# A nanobody on the helical face of a YCII-related protein

The surface this nanobody covers is mostly helical, with a hydrophobic patch flanked by acidic side chains and glutamines. It belongs to a YCII-related domain-containing protein from Nakamurella.

Target: MPVFAVLYDYAKESDAGRDQHRPAHREFLGSLTGPVTALATGPWGDEPAGALIIVEGPSAGEVAAKLDDDPFQVQQLISARRIREWTQVKGPWA

Starting nanobody: QVQLQESGGGLVQAGGSLRLSCKASGIIVSDYSMTWYRQAPGKERELVALIMRSGLIFTVDSVKGRFTISRDNVQNTVYLEMNNLKPEDTAVYYCNAVRTADRSKYWGQGTQVTVSS

Co-folded model of the target and the binder:
């Protein structure tokens, strides 16, 4: 099944909103257990603020449709979202 | 015309219970992420509980075990059942509906909950 890298850019001045909604966001990501499955999630360690999510799913479109329900997306805390199919050469999901 | 109408608020003694309703018209609640927020005077609006389109529920720790969000698709209504109420639960409670696909966002006018000691 294809794997996708999802890159979030967080909206300017979204820190407080993301703090409030982070538990719901994490619950949502944990609920992704198929056919769209969250394999890894984490924020960037540097600026600009954002996150990487590694997702398995049938297609980019189905991944996008599922991620539309992310509390961070719903609350407009994400200014940009990019979804790119990714081929793991080395790693825990190969 | 979209309208979210909260009801069920009022004055209640500590330890008591209330059930808030958010009746929707002009939208179908199951197409939306439905959220209860609350705002006490002089404080920022805070998340209380939400129900996603999928039916997945989240409730903040401060009210977990005491408050329950639910959705009735036949009545087109979202509920917040509040048990073991405490004075710190005193606030105006707002219903919110958001859909990412078209970026629509709706708010109700709020219902006052007052918990006396």
């Amino acid at each position: 099944m294809p794997v996708f890298a999802v890159l979030y850019d967080y909206a300017k001045e979204s820190d407080a909103g993301r703090d409030q909604h982070r538990p719901a966001h994490r619950e949502f990501l944990g609920s992704l257990t198929g056919p769209v499955t969250a394999l890894a999630t984490g924020p960037w360690g540097d600026e600009p603020a954002g996150a990487l999510i590694i997702v398995e799913g049938p297609s980019a479109g189905e991944v996008a449709a599922k991620l539309d329900d992310d509390p961070f997306q719903v609350q407009q805390l994400i200014s940009a979202r990019r979804i790119r199919e990714w081929t793991q050469v080395k790693g825990p999901w190969a | 015309q979209v309208q979210l109408q909260e009801s069920g608020g009022g004055l209640v003694q500590a330890g008591g219970s209330l059930r808030l309703s958010c009746k929707a018209s002009g939208i179908i609640v199951s197409d939306y992420s439905m959220t209860w927020y609350r705002q006490a005077p002089g404080k920022e609006r805070e998340l209380v509980a939400l129900i996603m389109r999928s039916g997945l529920i989240f409730t903040v720790d401060s009210v977990k075990g005491r408050f329950t969000i639910s959705r009735d698709n036949v009545q087109n209504t979202v509920y917040l059942e509040m048990n073991n109420l405490k004075p710190e639960d005193t606030a105006v409670y707002y219903c919110n509906a958001v859909r990412t696909a078209d970026r629509s966002k709706y708010w109700g006018q709020g219902t006052q909950v007052t918990v006396s000691s």

Numbering runs sequentially along each chain, not by an antibody scheme. All structures and outcomes here are model predictions, untested in the lab.

At the start, the binder's CDR2 lies against target A24, F28 and P71 and forms a salt bridge with D69. CDR3 reaches target D68, Q73 and V74, while the framework meets Q20, H21 and Q75. Each variant is compared with the parent, the best design so far. Edited positions are always the binder's.

## CDR2 and the CDR3 rim

Problem: Does the F58->E, K105->R variant outperform the parent at binding?

Solution: No, it is predicted to underperform badly. In the parent, F58 rests on target P23 and A24, while K105 grazes Q75 and Q76. The variant has no reliable pose, but a carboxylate plausibly suits that nonpolar spot poorly, especially near target E27.

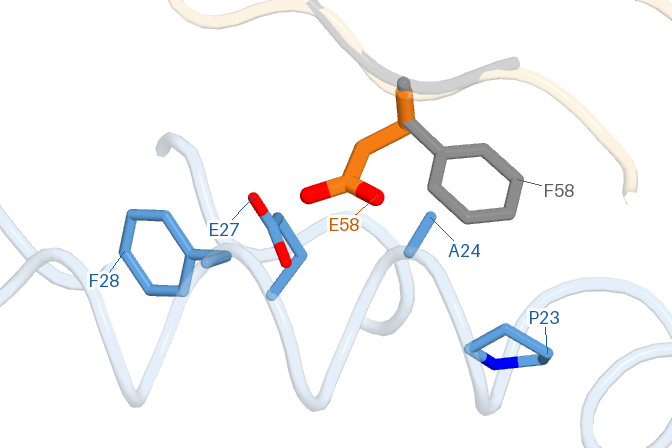
F58->E laid onto the parent's pose near target P23, A24, E27 and F28, with the old side chain gray, the new one orange and the target blue. Throughout, dashed lines are the polar contacts of just the one model drawn; some don't hold up in repeat predictions, and the text doesn't count them.

Problem: How would you describe the impact of N96->F with R103->D on binding?

Solution: Negligible, most likely. F96 only brushes target Q75, as the asparagine did. D103 gains a backbone hydrogen bond to target Q76, which binder K105 also engages, while binder S33 leaves target V74. These shifts may cancel, and the parent stays.

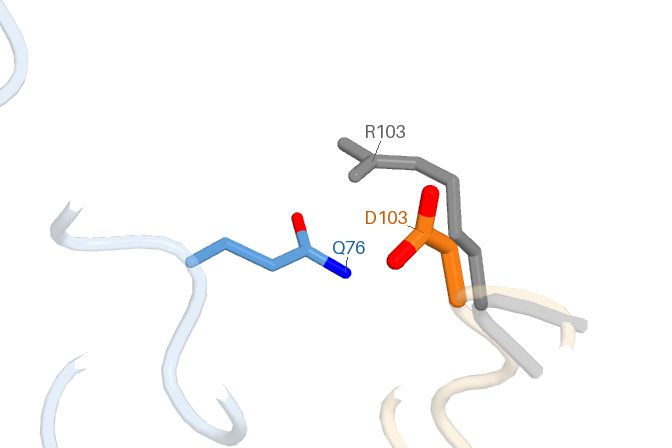
R103->D beside target Q76.

Problem: Do R53->E and L56->I leave binding affinity intact?

Solution: No, predicted affinity drops sharply. The parent's R53 forms the salt bridge with target D69, and L56 sits against F28 and S31. No dependable pose emerges. Facing an aspartate with a glutamate is a likely cause, though the isoleucine may contribute.

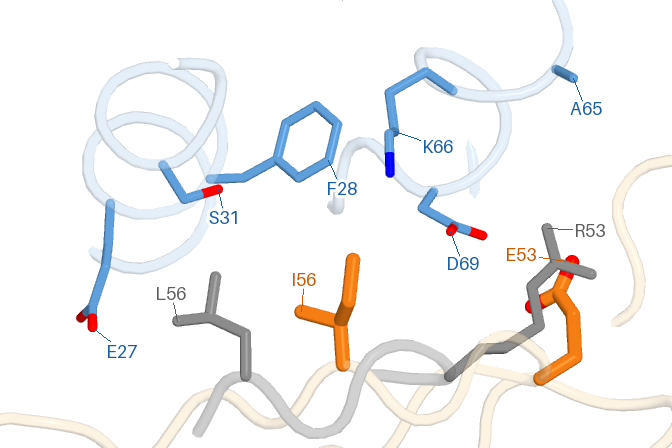
R53->E and L56->I with target E27, F28, S31, A65, K66 and D69.

Problem: Is the T35->S, F58->R variant predicted to strengthen or weaken binding?

Solution: Predicted to weaken it greatly. Binder T35 has only slight contact with target Q75, whereas F58 covers P23 and A24. The variant cannot be placed with confidence. Arginine may be a poor substitute for the nonpolar ring, but the serine cannot be cleared.

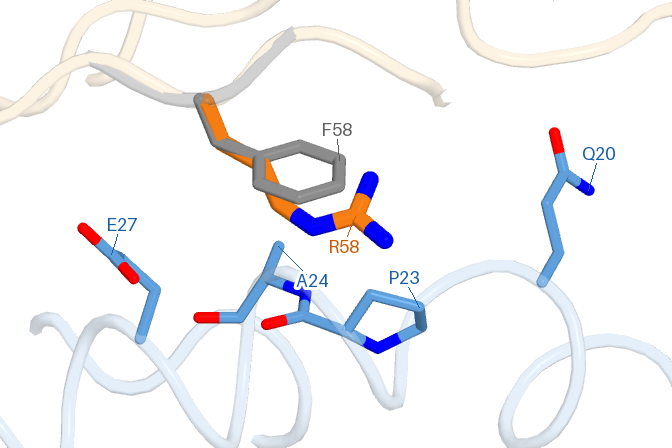
F58->R laid onto the parent's pose near target Q20, P23, A24 and E27.

Problem: What do L50->W and L56->D mean for target engagement?

Solution: Probably much weaker engagement. Binder L50 just reaches target A24, and L56 leans on F28 and S31. The variant's pose is uncertain. Tryptophan may crowd the interface, or aspartate may sit badly beside the target's phenylalanine.

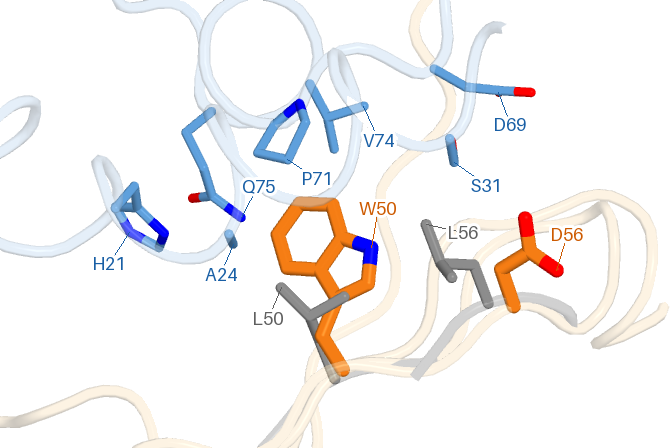
L50->W and L56->D with target H21, A24, S31, D69, P71, V74 and Q75.

Problem: Does the R53->W, F58->P variant outperform the parent?

Solution: No, it is predicted to fall far short, with no trustworthy pose. Tryptophan cannot replace the salt bridge to target D69. Proline removes the ring covering target P23 and A24, and may also strain the binder's backbone.

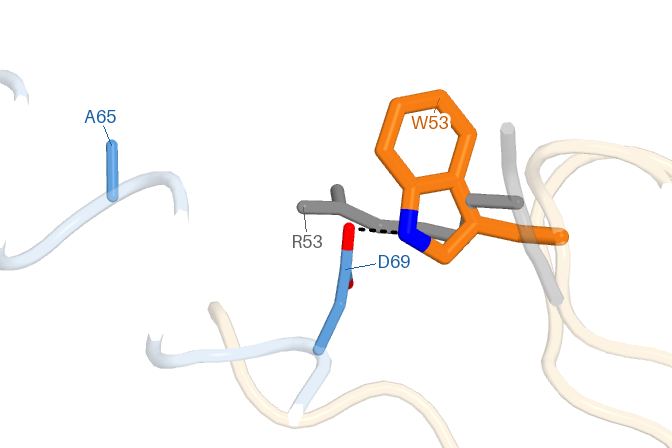
R53->W near target A65 and D69.

## CDR1 and the edges of the site

Problem: What impact do T35->V and K105->Y have on binding?

Solution: Strongly negative, most likely. Both original residues only skim the target, T35 at Q75 and K105 at Q75 and Q76, yet the variant finds no convincing pose. Such light contacts do not explain the loss.

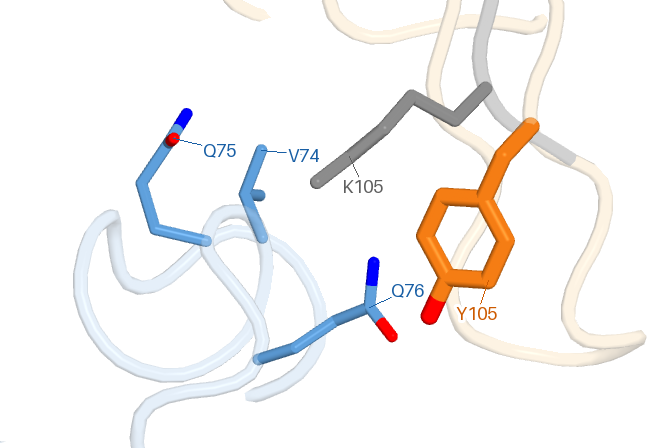
K105->Y beside target V74, Q75 and Q76.

Problem: Does affinity survive L56->K with R103->N?

Solution: No, computed affinity falls steeply. K56 keeps the leucine's contact with target S31 but loses F28, while N103 grazes target Q76 as the arginine did. Uncovering F28 may matter, though so small a change does not fully explain the drop.

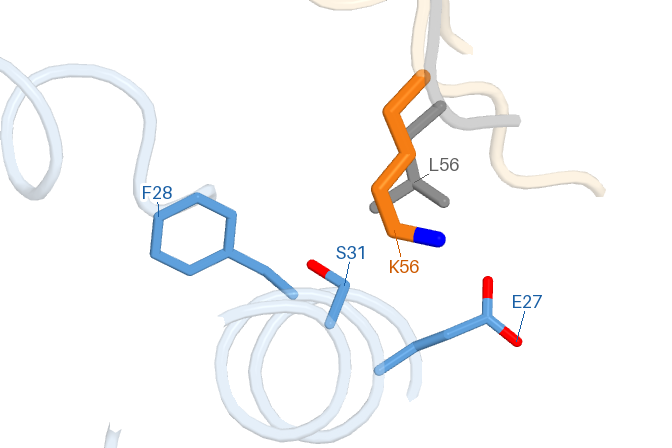
L56->K near target E27, F28 and S31.

Problem: Are S33->W and T35->L predicted to strengthen or weaken binding?

Solution: Predicted to weaken it severely. Binder S33 lies against target V74, with T35 close to Q75. No reliable pose remains, perhaps because enlarging both neighbors overfills the space. Every variant that edits T35 has fared badly, though always with another edit present.

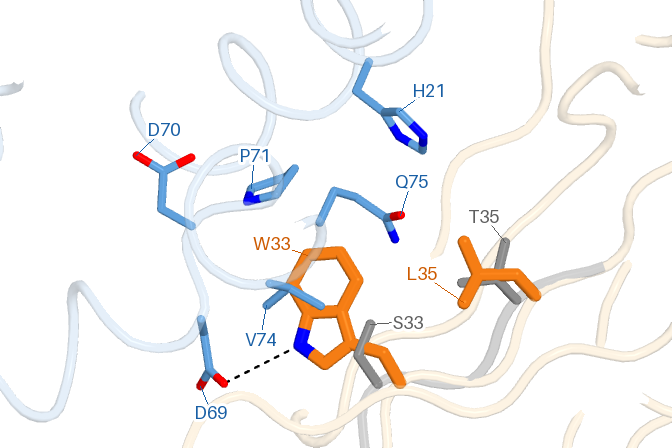
S33->W and T35->L with target H21, D69, D70, P71, V74 and Q75.

## CDR2 along the target's helix

Problem: What is the consequence of R53->K with F58->M for target engagement?

Solution: Probably no change, so the parent stays. K53 preserves the salt bridge with target D69, and M58 still covers P23 and A24. Binder L47, L50 and M52 gain packing, while S33 leaves target V74 and hydrogen bonds to target Q20 and Q75 disappear. Keeping the charge at 53 and the nonpolar character at 58 seems sufficient.

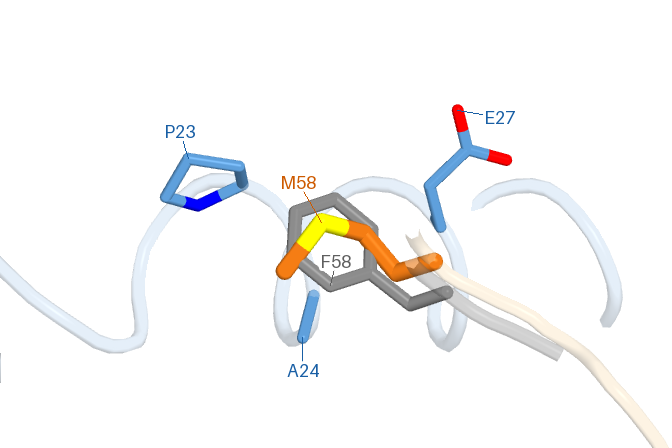
F58->M against target P23, A24 and E27.

Problem: Does the F58->E, R103->L variant bind better than the parent?

Solution: No, it is expected to do far worse, and its pose is unresolved. Binder R103 scarcely meets target Q76, whereas F58 covers P23 and A24. Glutamate at 58 has now fared badly with different partners, which points toward it as the cause.

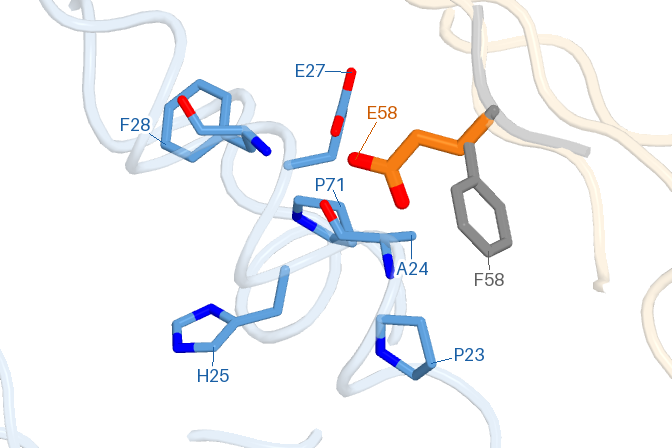
F58->E laid onto the parent's pose near target P23, A24, H25, E27, F28 and P71.

Problem: How would you describe the effect of L56->I with F58->P on binding?

Solution: Negative, most likely. I56 loses target F28 and only brushes E27 and S31, while P58 keeps A24 but loses P23. Binder T59 gains a backbone hydrogen bond to target E27, and binder L47 meets target H21, apparently without making up for the thinner packing.

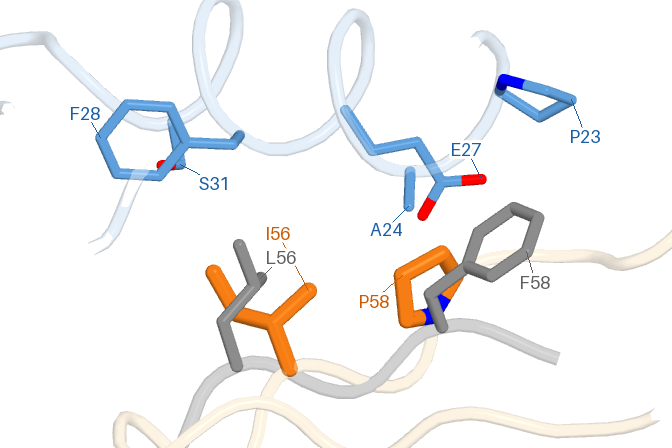
F58->P and L56->I with target P23, A24, E27, F28 and S31.

Problem: Do F58->V and R103->K leave affinity intact?

Solution: No, predicted affinity actually increases, and this variant becomes the parent. V58 trades target P23 for E27 while keeping A24, and K103 gains a backbone hydrogen bond to target Q76. Binder L47 and M52 add packing on target H21 and A24, while the S33 contact and hydrogen bonds to target Q20 and Q75 are lost. Neither edit can be credited alone.

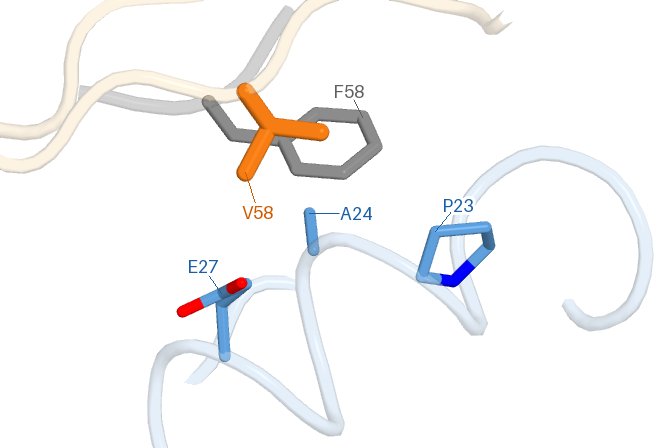
F58->V against target P23, A24 and E27.

## The hydrophobic patch and the glutamines beside it

Problem: Is the V58->F, V98->G variant predicted to strengthen or weaken binding?

Solution: Predicted to strengthen it, so both edits carry forward. F58 returns to target P23 and A24, while G98 gives up most of the valine's contact with target V74. Binder S33 regains V74, and binder Y37 settles against target H21 and hydrogen-bonds to Q75 again, although M52 and R53 lose some packing. Glycine may let CDR3 relax, but the restored ring could equally be responsible.

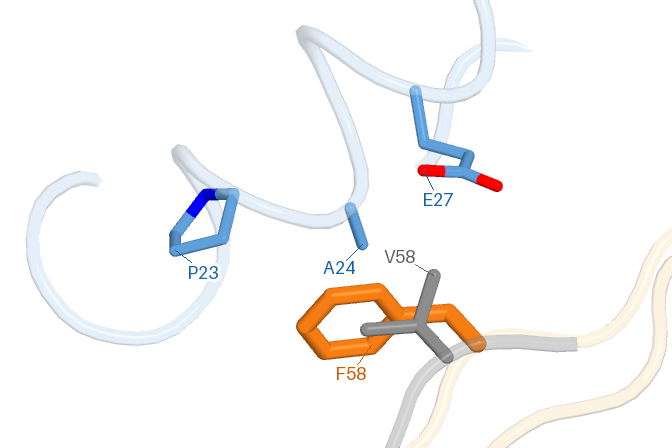
V58->F against target P23, A24 and E27.

Problem: What do M52->Y and L56->R do to target engagement?

Solution: Probably little, and the parent stays. Y52 keeps the methionine's contacts with target F28 and P71 and adds D69. R56 swaps what is now a light touch on F28 and S31 for a salt bridge with target E27. Binder L47 loses its backbone hydrogen bond to target Q20, and K105 shifts its packing from Q76 to Q75. An exposed salt bridge often gains little over contact with water, which may apply here.

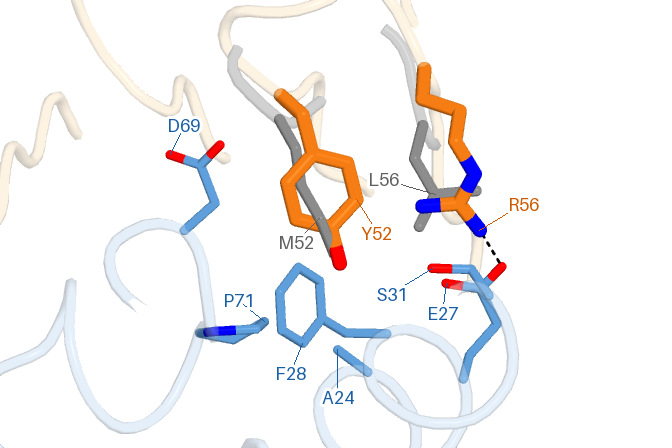
M52->Y and L56->R with target A24, E27, F28, S31, D69 and P71.

Problem: Does the S33->L, K105->L variant outperform the parent at binding?

Solution: Yes, it is predicted to outperform, and both edits are kept. L33 reaches target P71 as well as V74, which the serine already touched. L105 gives up the lysine's hydrogen bond to the backbone of target Q75 and lies against both Q75 and Q76. Added nonpolar contact plausibly explains the gain, though the leucines' shares cannot be separated.

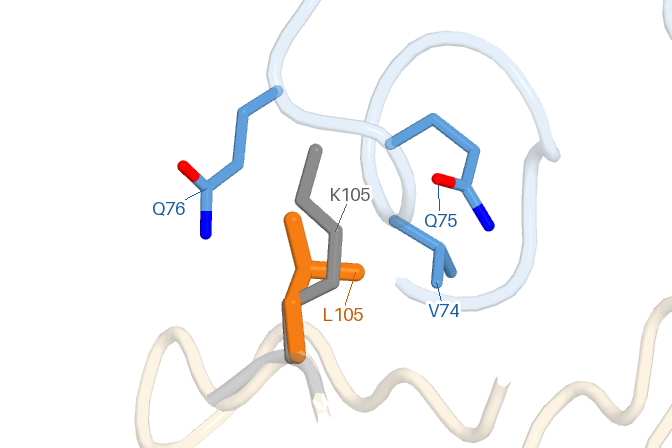
K105->L beside target V74, Q75 and Q76.

## What this surface wants

The best design carries S33->L, V98->G, R103->K and K105->L. It has a confidently modelled interface and is predicted to bind far better than the start.

Final nanobody: QVQLQESGGGLVQAGGSLRLSCKASGIIVSDYLMTWYRQAPGKERELVALIMRSGLIFTVDSVKGRFTISRDNVQNTVYLEMNNLKPEDTAVYYCNAGRTADKSLYWGQGTQVTVSS

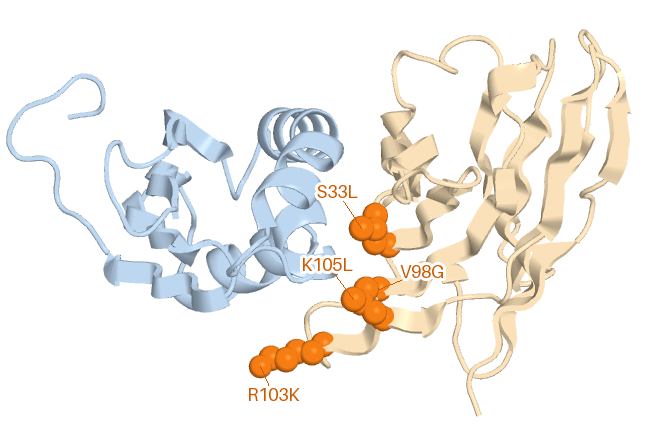
The whole final complex, with the target pale blue, the binder pale orange and side chains that differ from the start as orange spheres.

The predictions favor nonpolar cover over the target's hydrophobic patch: leucine at binder 33 on P71 and V74, methionine or tyrosine at 52 on F28 and P71, and phenylalanine, methionine or valine at 58 over A24. They also favor arginine or lysine at binder 53, facing target D69.

Around that core, the best design keeps hydrogen bonds from binder Y37 to target H21 and Q75, and from binder T100 to the backbone of target D68, though neither position was edited. Its CDR3 pairs glycine at 98 with lysine at 103 and leucine at 105, the latter pair meeting target Q76.

The predictions argue against charge or proline at binder 58, losing the positive charge at 53, replacing T35, and tryptophan at 33 or 50. At 56, leucine is the safest choice, with arginine tolerated alongside Y52. Because all edits came in pairs, each of these preferences is an inference.